The target is an integrase, possibly a single domain of it. The binder is a nanobody, and its site on the target is a mostly helical surface that mixes charged and polar side chains with hydrophobic ones.

Target sequence: MHAEVPTIPPVINVDAELDHWRRQHADGALPHNSFGSYVPWIKFACDSLITQPRASNAQRDEMFQTQYALQIMPRLSESQAREFVDRCWQHVYQTSPVRLQDAPRLRA

Starting nanobody: EVQLLESGGGEVQPGGSLRLSCAASGFSVGENILSWYRQAPGKQREWVSTIFPGGSLKYAESVKGRFTISRDNAKNTLYLQMSSLRAEDTAVYYCAKIEVVSLFFLFVVTSWGQGTLVTVKP

Predicted complex (target, then binder):
Amino acid sequence: MHAEVPTIPPVINVDAELDHWRRQHADGALPHNSFGSYVPWIKFACDSLITQPRASNAQRDEMFQTQYALQIMPRLSESQAREFVDRCWQHVYQTSPVRLQDAPRLRA
Amino acid sequence: EVQLLESGGGEVQPGGSLRLSCAASGFSVGENILSWYRQAPGKQREWVSTIFPGGSLKYAESVKGRFTISRDNAKNTLYLQMSSLRAEDTAVYYCAKIEVVSLFFLFVVTSWGQGTLVTVKP
Repeated sequence: MHAEVPTIPPVINVDAELDHWRRQHADGALPHNSFGSYVPWIKFACDSLITQPRASNAQRDEMFQTQYALQIMPRLSESQAREFVDRCWQHVYQTSPVRLQDAPRLRA
Repeated sequence: EVQLLESGGGEVQPGGSLRLSCAASGFSVGENILSWYRQAPGKQREWVSTIFPGGSLKYAESVKGRFTISRDNAKNTLYLQMSSLRAEDTAVYYCAKIEVVSLFFLFVVTSWGQGTLVTVKP
């Protein structure tokens, strides 16, 4: 379940996220696929948060569905890609500085 | 101002056909990524089909072979020809303009139409 967070860290460091997941992949923590199969999804997870930091869970679902549908060469199944993207989004939130802000109540 | 206006929805028997239209203003349909989405009652909006500026077409697996996306650049209009309609195709159908943002080719819907209802009756 995705938390409804109104704020995103001031800086999302894509290179740091790529390094994190490269290490996870090297340690065998990702399902069997080349690291290159995960790279577009790491970038998507970061870029979606950078460009639409206030997106609802429904909007994030739509963004993922659109991205998966329009990719040129699928390397992961839709479920594999979504599960990984969820881990990427969660990792960004877990490593972000804590912010003392009220969550706005957003209409769908 | 960008606007997308869907029309052509209605009630149809199973196995029937409908053609949806989406009149666009504020941009050229031939130069942009355009898509159809649909939302059935109680479900999330789902992607149906996309046409790219270069003419490439993509379809959701559930509609391949039954739906055809097309456009008329002179009329600045997007179409969805639906045939062999089934009860599960009942939904509000939305026209959408997609932009690529950032160097990573993030696809974002930047404009939605108001939707047109398609009902496939038993």

Numbering runs sequentially along each chain and follows no antibody scheme. Every structure and outcome here is a computed prediction, not a laboratory measurement.

In the starting model, the binder's CDR3 lies against target V14, K43, F44, D47, T51, M63, Q67 and L70. CDR2 also gathers around target L70, while the framework makes polar contacts with target D61, E62, Q65 and T66. Each round tests one replacement on the current lead, beginning with this design.

Round 1. Relative to the current lead, L to Q at position 106 makes the predicted interaction weaker. In CDR3, L106 rests against target F44, D47, T51 and M63. Glutamine stays against F44 and D47 and adds hydrogen bonds to target T51 and the S48 backbone, but loses M63, and binder F107 stops packing against target Q67. The new hydrogen bonds apparently do not repay the cost of burying an amide where leucine sat. L106 stays.

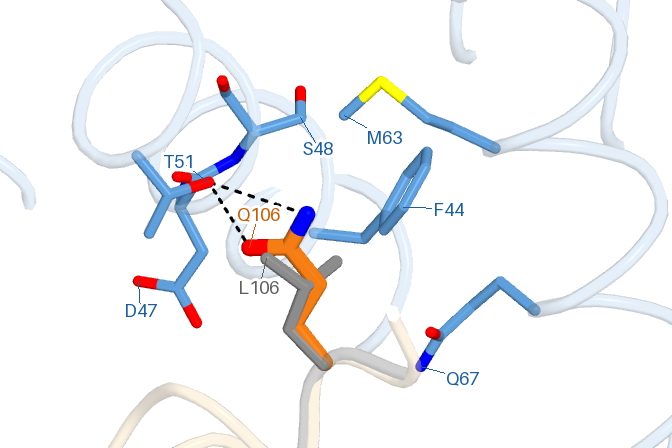
L to Q at position 106, with the old side chain gray, the new one orange, and target F44, D47, S48, T51, M63 and Q67 blue. Here and below, any dashes link polar atoms that lie close in one sampled model; a bond that most other predictions lack is treated as absent in the text.

Round 2. The binder with F to T at position 107 is a far weaker predicted hit than the current lead. This CDR3 phenylalanine lies against target Q67 and L70, and its backbone hydrogen-bonds to Q67. Threonine keeps the backbone bond and the L70 contact, but trades packing on Q67 for another hydrogen bond. The likely loss is the broad surface of the ring, which a small polar side chain cannot supply. F107 stays.

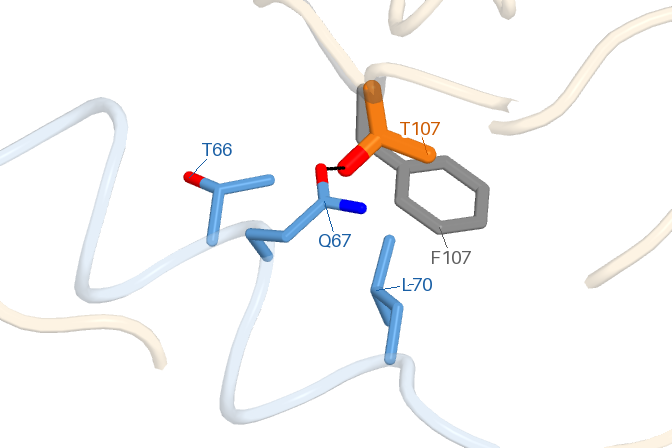
F to T at position 107, beside target T66, Q67 and L70.

Round 3. Note on F to Y at position 104: it leaves predicted affinity about as it is. Either ring at this CDR3 position meets target V14, K43 and D47. The added hydroxyl finds no steady partner, which suggests that the shared ring does the work. The current lead keeps F104.

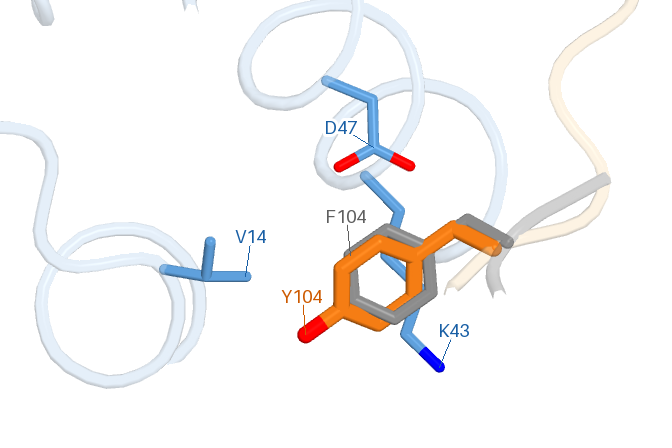
F to Y at position 104, with target V14, K43 and D47.

Round 4 evaluates F to I at position 52. This binder is predicted to bind about as strongly as the current lead. In CDR2, F52 touches target L70, whereas isoleucine makes no lasting contact, and binder K58 loses its hydrogen bond to the target A69 backbone. These contacts seem dispensable, perhaps because other binder residues still surround L70. The replacement is not kept.

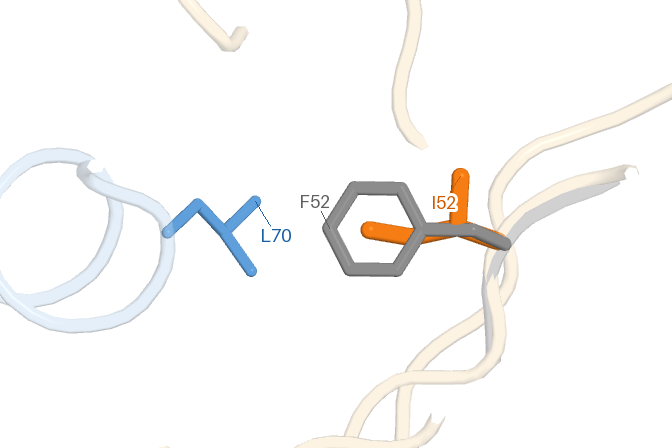
F to I at position 52, near target L70.

Round 5. Looking at V to L at position 108, the predicted binding verdict is favorable. Valine in this CDR3 position only grazes target Q52 and M63. Leucine reaches target T51 as well, though all its contacts remain light. Its extra length may fill the space better, but so small a change in contacts explains the gain only partly. L108 enters the current lead.

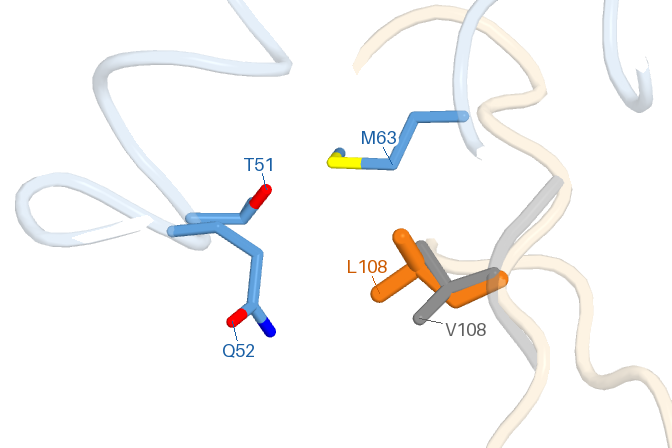
V to L at position 108, with target T51, Q52 and M63.

Round 6. Relative to the current lead, L to F at position 103 makes the modelled interaction neither clearly stronger nor weaker. Neither residue holds a steady contact with the target from this CDR3 position, so the larger hydrophobic surface appears to go unused. L103 stays.

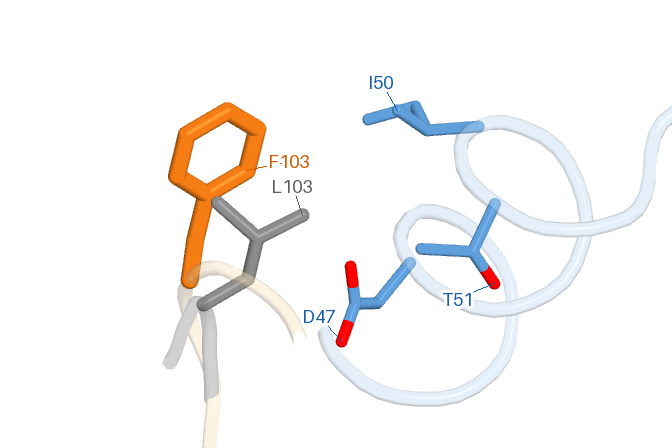
L to F at position 103, shown with target D47, I50 and T51.

Round 7. The binder with S to T at position 28 is predicted to be a comparable hit to the current lead. This CDR1 position is away from the target with either side chain. A hydrogen bond from binder S102 to target D47, also present in the starting model, reappears without evident benefit. S28 stays.

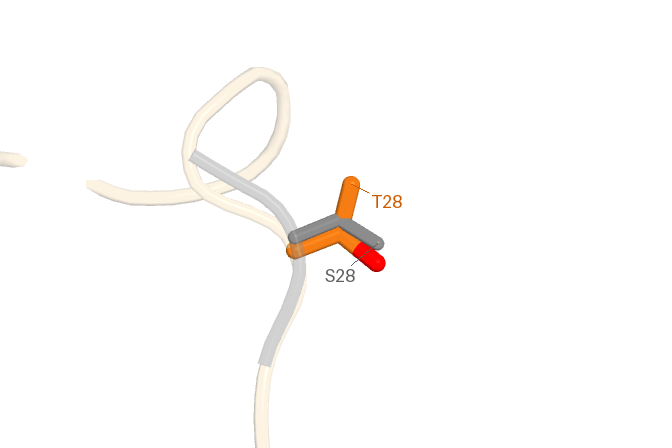
S to T at position 28, with no target residue near enough to draw.

Round 8. Note on F to G at position 105: it improves predicted affinity. This CDR3 residue hydrogen-bonds to target Q67 through its backbone, and glycine keeps that bond while shedding a ring with no steady target contact. Elsewhere, the salt bridge from binder R45 to target E62 and the bond from binder S102 to target D47 return. Glycine may let the loop settle more comfortably, although those contacts come and go between models and are uncertain evidence. G105 joins L108 in the current lead.

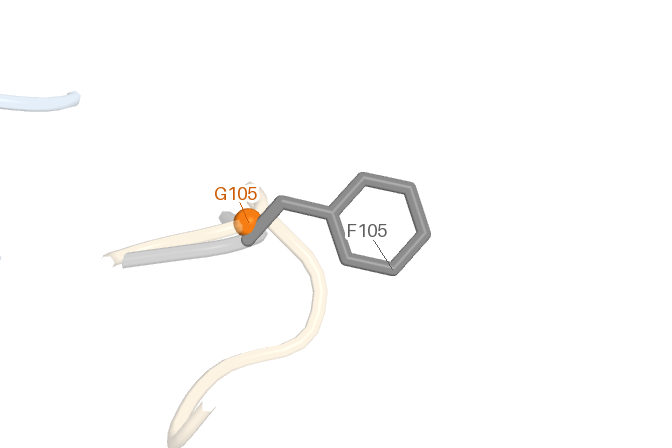
F to G at position 105, with no target residue close enough to show.

Round 9 evaluates S to G at position 102. This binder is predicted to bind more strongly than the current lead. The CDR3 serine's hydrogen bond to target D47 disappears, and glycine only brushes target D47 and T51. In exchange, the backbones of binder L103 and F104 now hydrogen-bond to D47. A plausible reading is that removing the side chain gives the loop the room or flexibility to turn its backbone amides toward the carboxylate. G102 is carried forward.

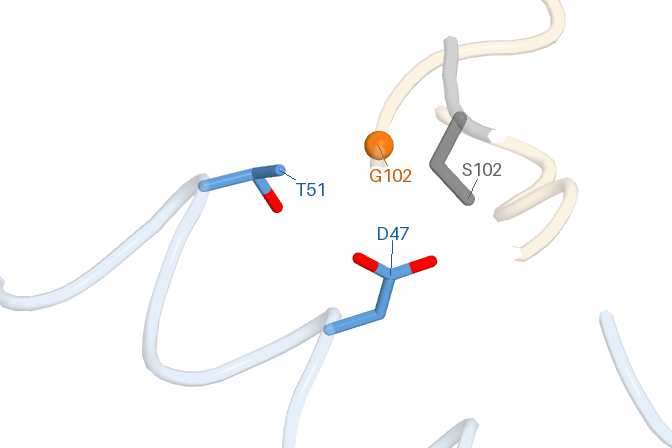
S to G at position 102, beside target D47 and T51.

Round 10. Looking at I to V at position 98, the predicted binding verdict is neutral. In the current lead, this CDR3 isoleucine makes only glancing contact with target T66 and L70. The shorter valine skims L70 alone, and the missing methyl group seems to matter little at the edge of the interface. I98 stays.

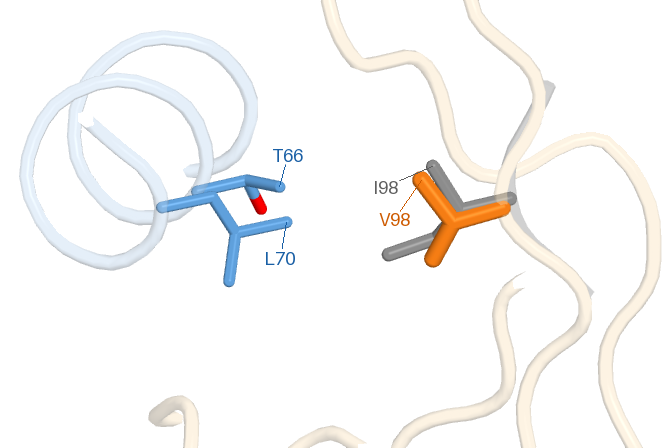
I to V at position 98, with target T66 and L70.

Round 11. Relative to the current lead, F to Y at position 107 leaves the predicted interaction about as strong. Tyrosine preserves the backbone bond to target Q67 and the packing against target Q67 and L70. Set beside the threonine result, this supports a need for a broad ring, with the hydroxyl merely tolerated. F107 stays.

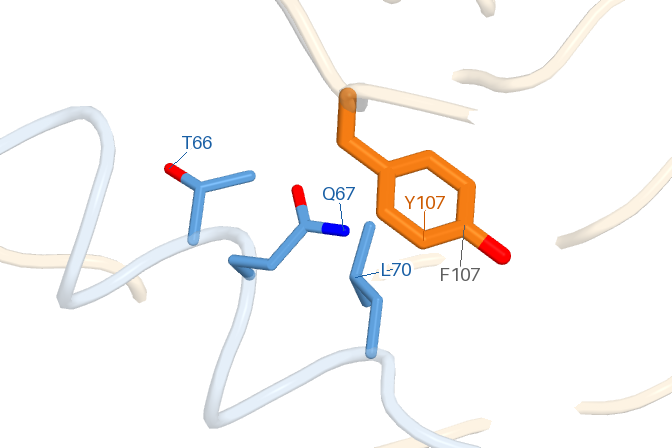
F to Y at position 107, with target T66, Q67 and L70.

Round 12. The binder with L to K at position 103 is a comparable predicted hit to the current lead. The backbone bond to target D47 survives, and lysine forms no salt bridge with that acid. Elsewhere, binder L106 gains contact with target M63 and binder R45 loses its salt bridge to target E62. With leucine, phenylalanine and lysine all tolerated, position 103 seems to contribute mainly through its backbone. L103 stays.

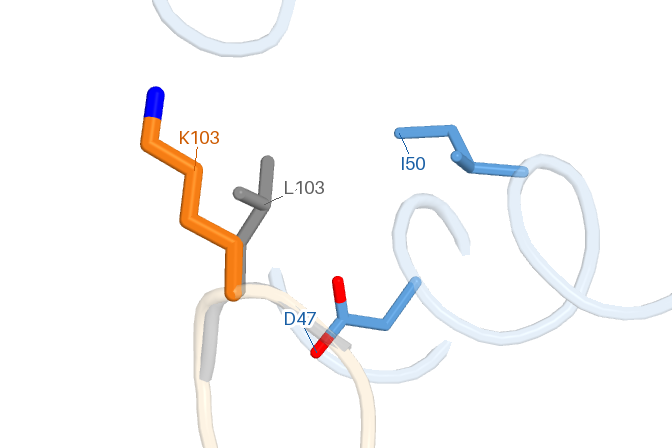
L to K at position 103, near target D47 and I50.

Round 13. Note on F to Q at position 104: it weakens predicted affinity. Glutamine still lies against target K43 and D47 and keeps the backbone bond to D47, but it no longer reaches target V14. Binder L106 picks up target M63, which does not make up the difference. Since phenylalanine and tyrosine both cover V14, the loss of this hydrophobic contact is the likely cause. F104 stays.

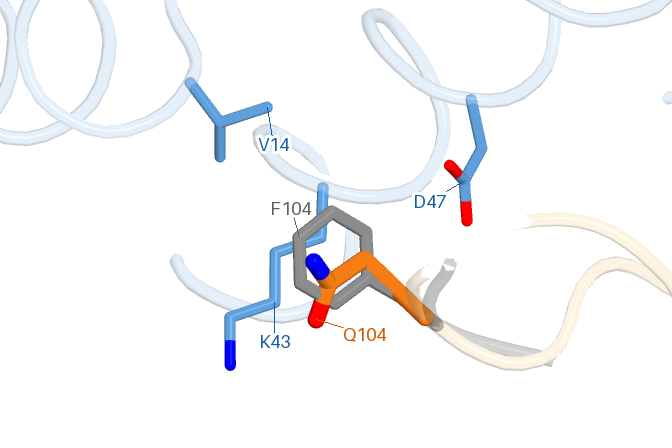
F to Q at position 104, with target V14, K43 and D47.

Round 14 evaluates L to Y at position 108. This binder is predicted to bind more weakly than the current lead. By now, L108 sits against target Q52 and M63. Tyrosine keeps M63, trades Q52 for target T51 and hydrogen-bonds to target D47. Meanwhile, the backbone bond from binder F104 to D47 is lost, along with the salt bridge from binder R45 to target E62, and target L70 loses binder W47 while gaining binder I98. The bulky phenol may compete with the loop backbone for D47 and nudge the binder out of place. L108 stays.

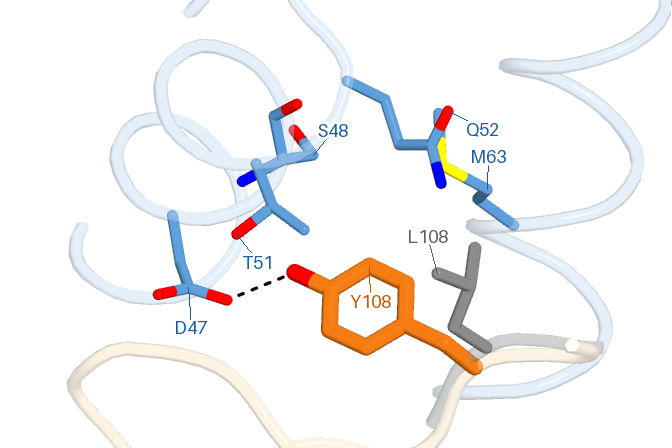
L to Y at position 108, among target D47, S48, T51, Q52 and M63.

Round 15. Looking at F to P at position 104, the predicted binding verdict is strongly unfavorable. Of the ring's contacts with target V14, K43 and D47, only a faint touch on K43 remains. Binder positions 103 and 104 both lose their backbone bonds to D47, and binder L108 leaves target Q52 and M63, although binder I98 gains target L70. Proline has no amide hydrogen to donate and restricts the backbone, which probably explains why it costs more than glutamine. F104 stays.

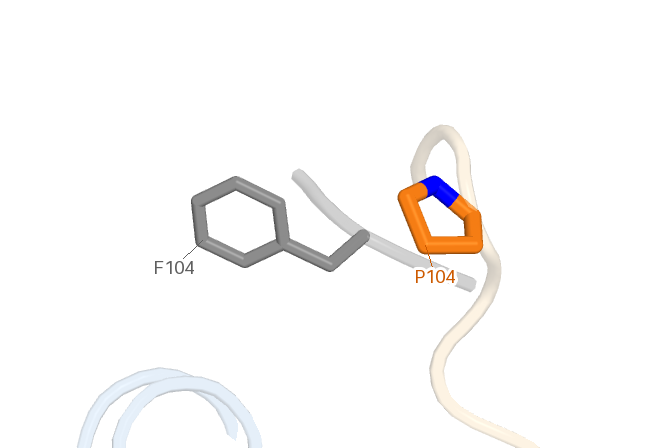
F to P at position 104, with the old binder overlaid on the new pose and no target residue near enough to draw.

Round 16. Relative to the current lead, G to H at position 102 makes the predicted interaction far weaker. Glycine lightly touches target D47 and T51, whereas histidine holds no stable contact. Binder L103 loses its backbone bond to D47, and target M63 meets binder L106 in place of L108. Glycine outperforms both serine and histidine, suggesting that a side chain here obstructs the loop's preferred shape. G102 stays.

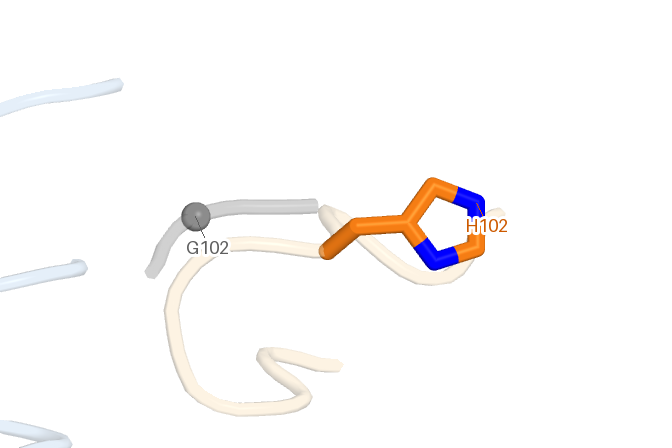
G to H at position 102, with the old binder overlaid on the new pose and no target residue close enough to show.

The best design of the series combines V to L at position 108, F to G at position 105 and S to G at position 102. It ranks far above the start in predicted binding, and its interface is modelled with confidence.

Final nanobody: EVQLLESGGGEVQPGGSLRLSCAASGFSVGENILSWYRQAPGKQREWVSTIFPGGSLKYAESVKGRFTISRDNAKNTLYLQMSSLRAEDTAVYYCAKIEVVGLFGLFLVTSWGQGTLVTVKP

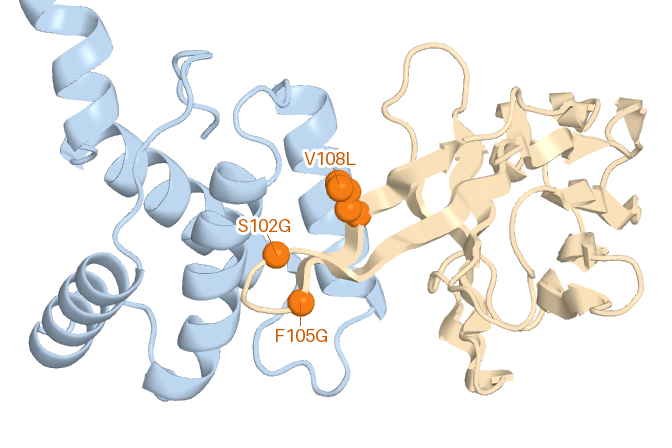
The whole final complex, with the target pale blue, the binder pale orange and the side chains that differ from the start as orange spheres.

Against this target, the predictions favor a CDR3 that meets polar residues with its backbone and covers the neighboring surface with hydrophobic side chains. The binder backbone bonds to target D47 at positions 103 and 104, and to target Q67 at 105 and 107. Glycine is preferred at 102 and 105, plausibly because it helps the loop take this shape. An aromatic ring, F or Y, suits binder position 104 over target V14 and K43, and position 107 over target Q67 and L70. Leucine is the best residue tried at binder position 106, against target F44, D47, S48 and T51, and at 108, against target Q52 and M63.

Around that loop, binder W47, T50, F52 and K58 enclose target L70, while binder Y37 bonds to target T66 and binder R45 pairs with target E62. Of these, only position 52 is tested, and it tolerates isoleucine. The replacements at binder positions 28, 98 and 103 likewise make little predicted difference.

The predictions disfavor glutamine at binder position 104 or 106 and tyrosine at 108, and they strongly disfavor threonine at 107, proline at 104 and histidine at 102. In these models, a new side-chain hydrogen bond is a poor trade when it costs hydrophobic packing or disturbs the loop's backbone bonds to target D47.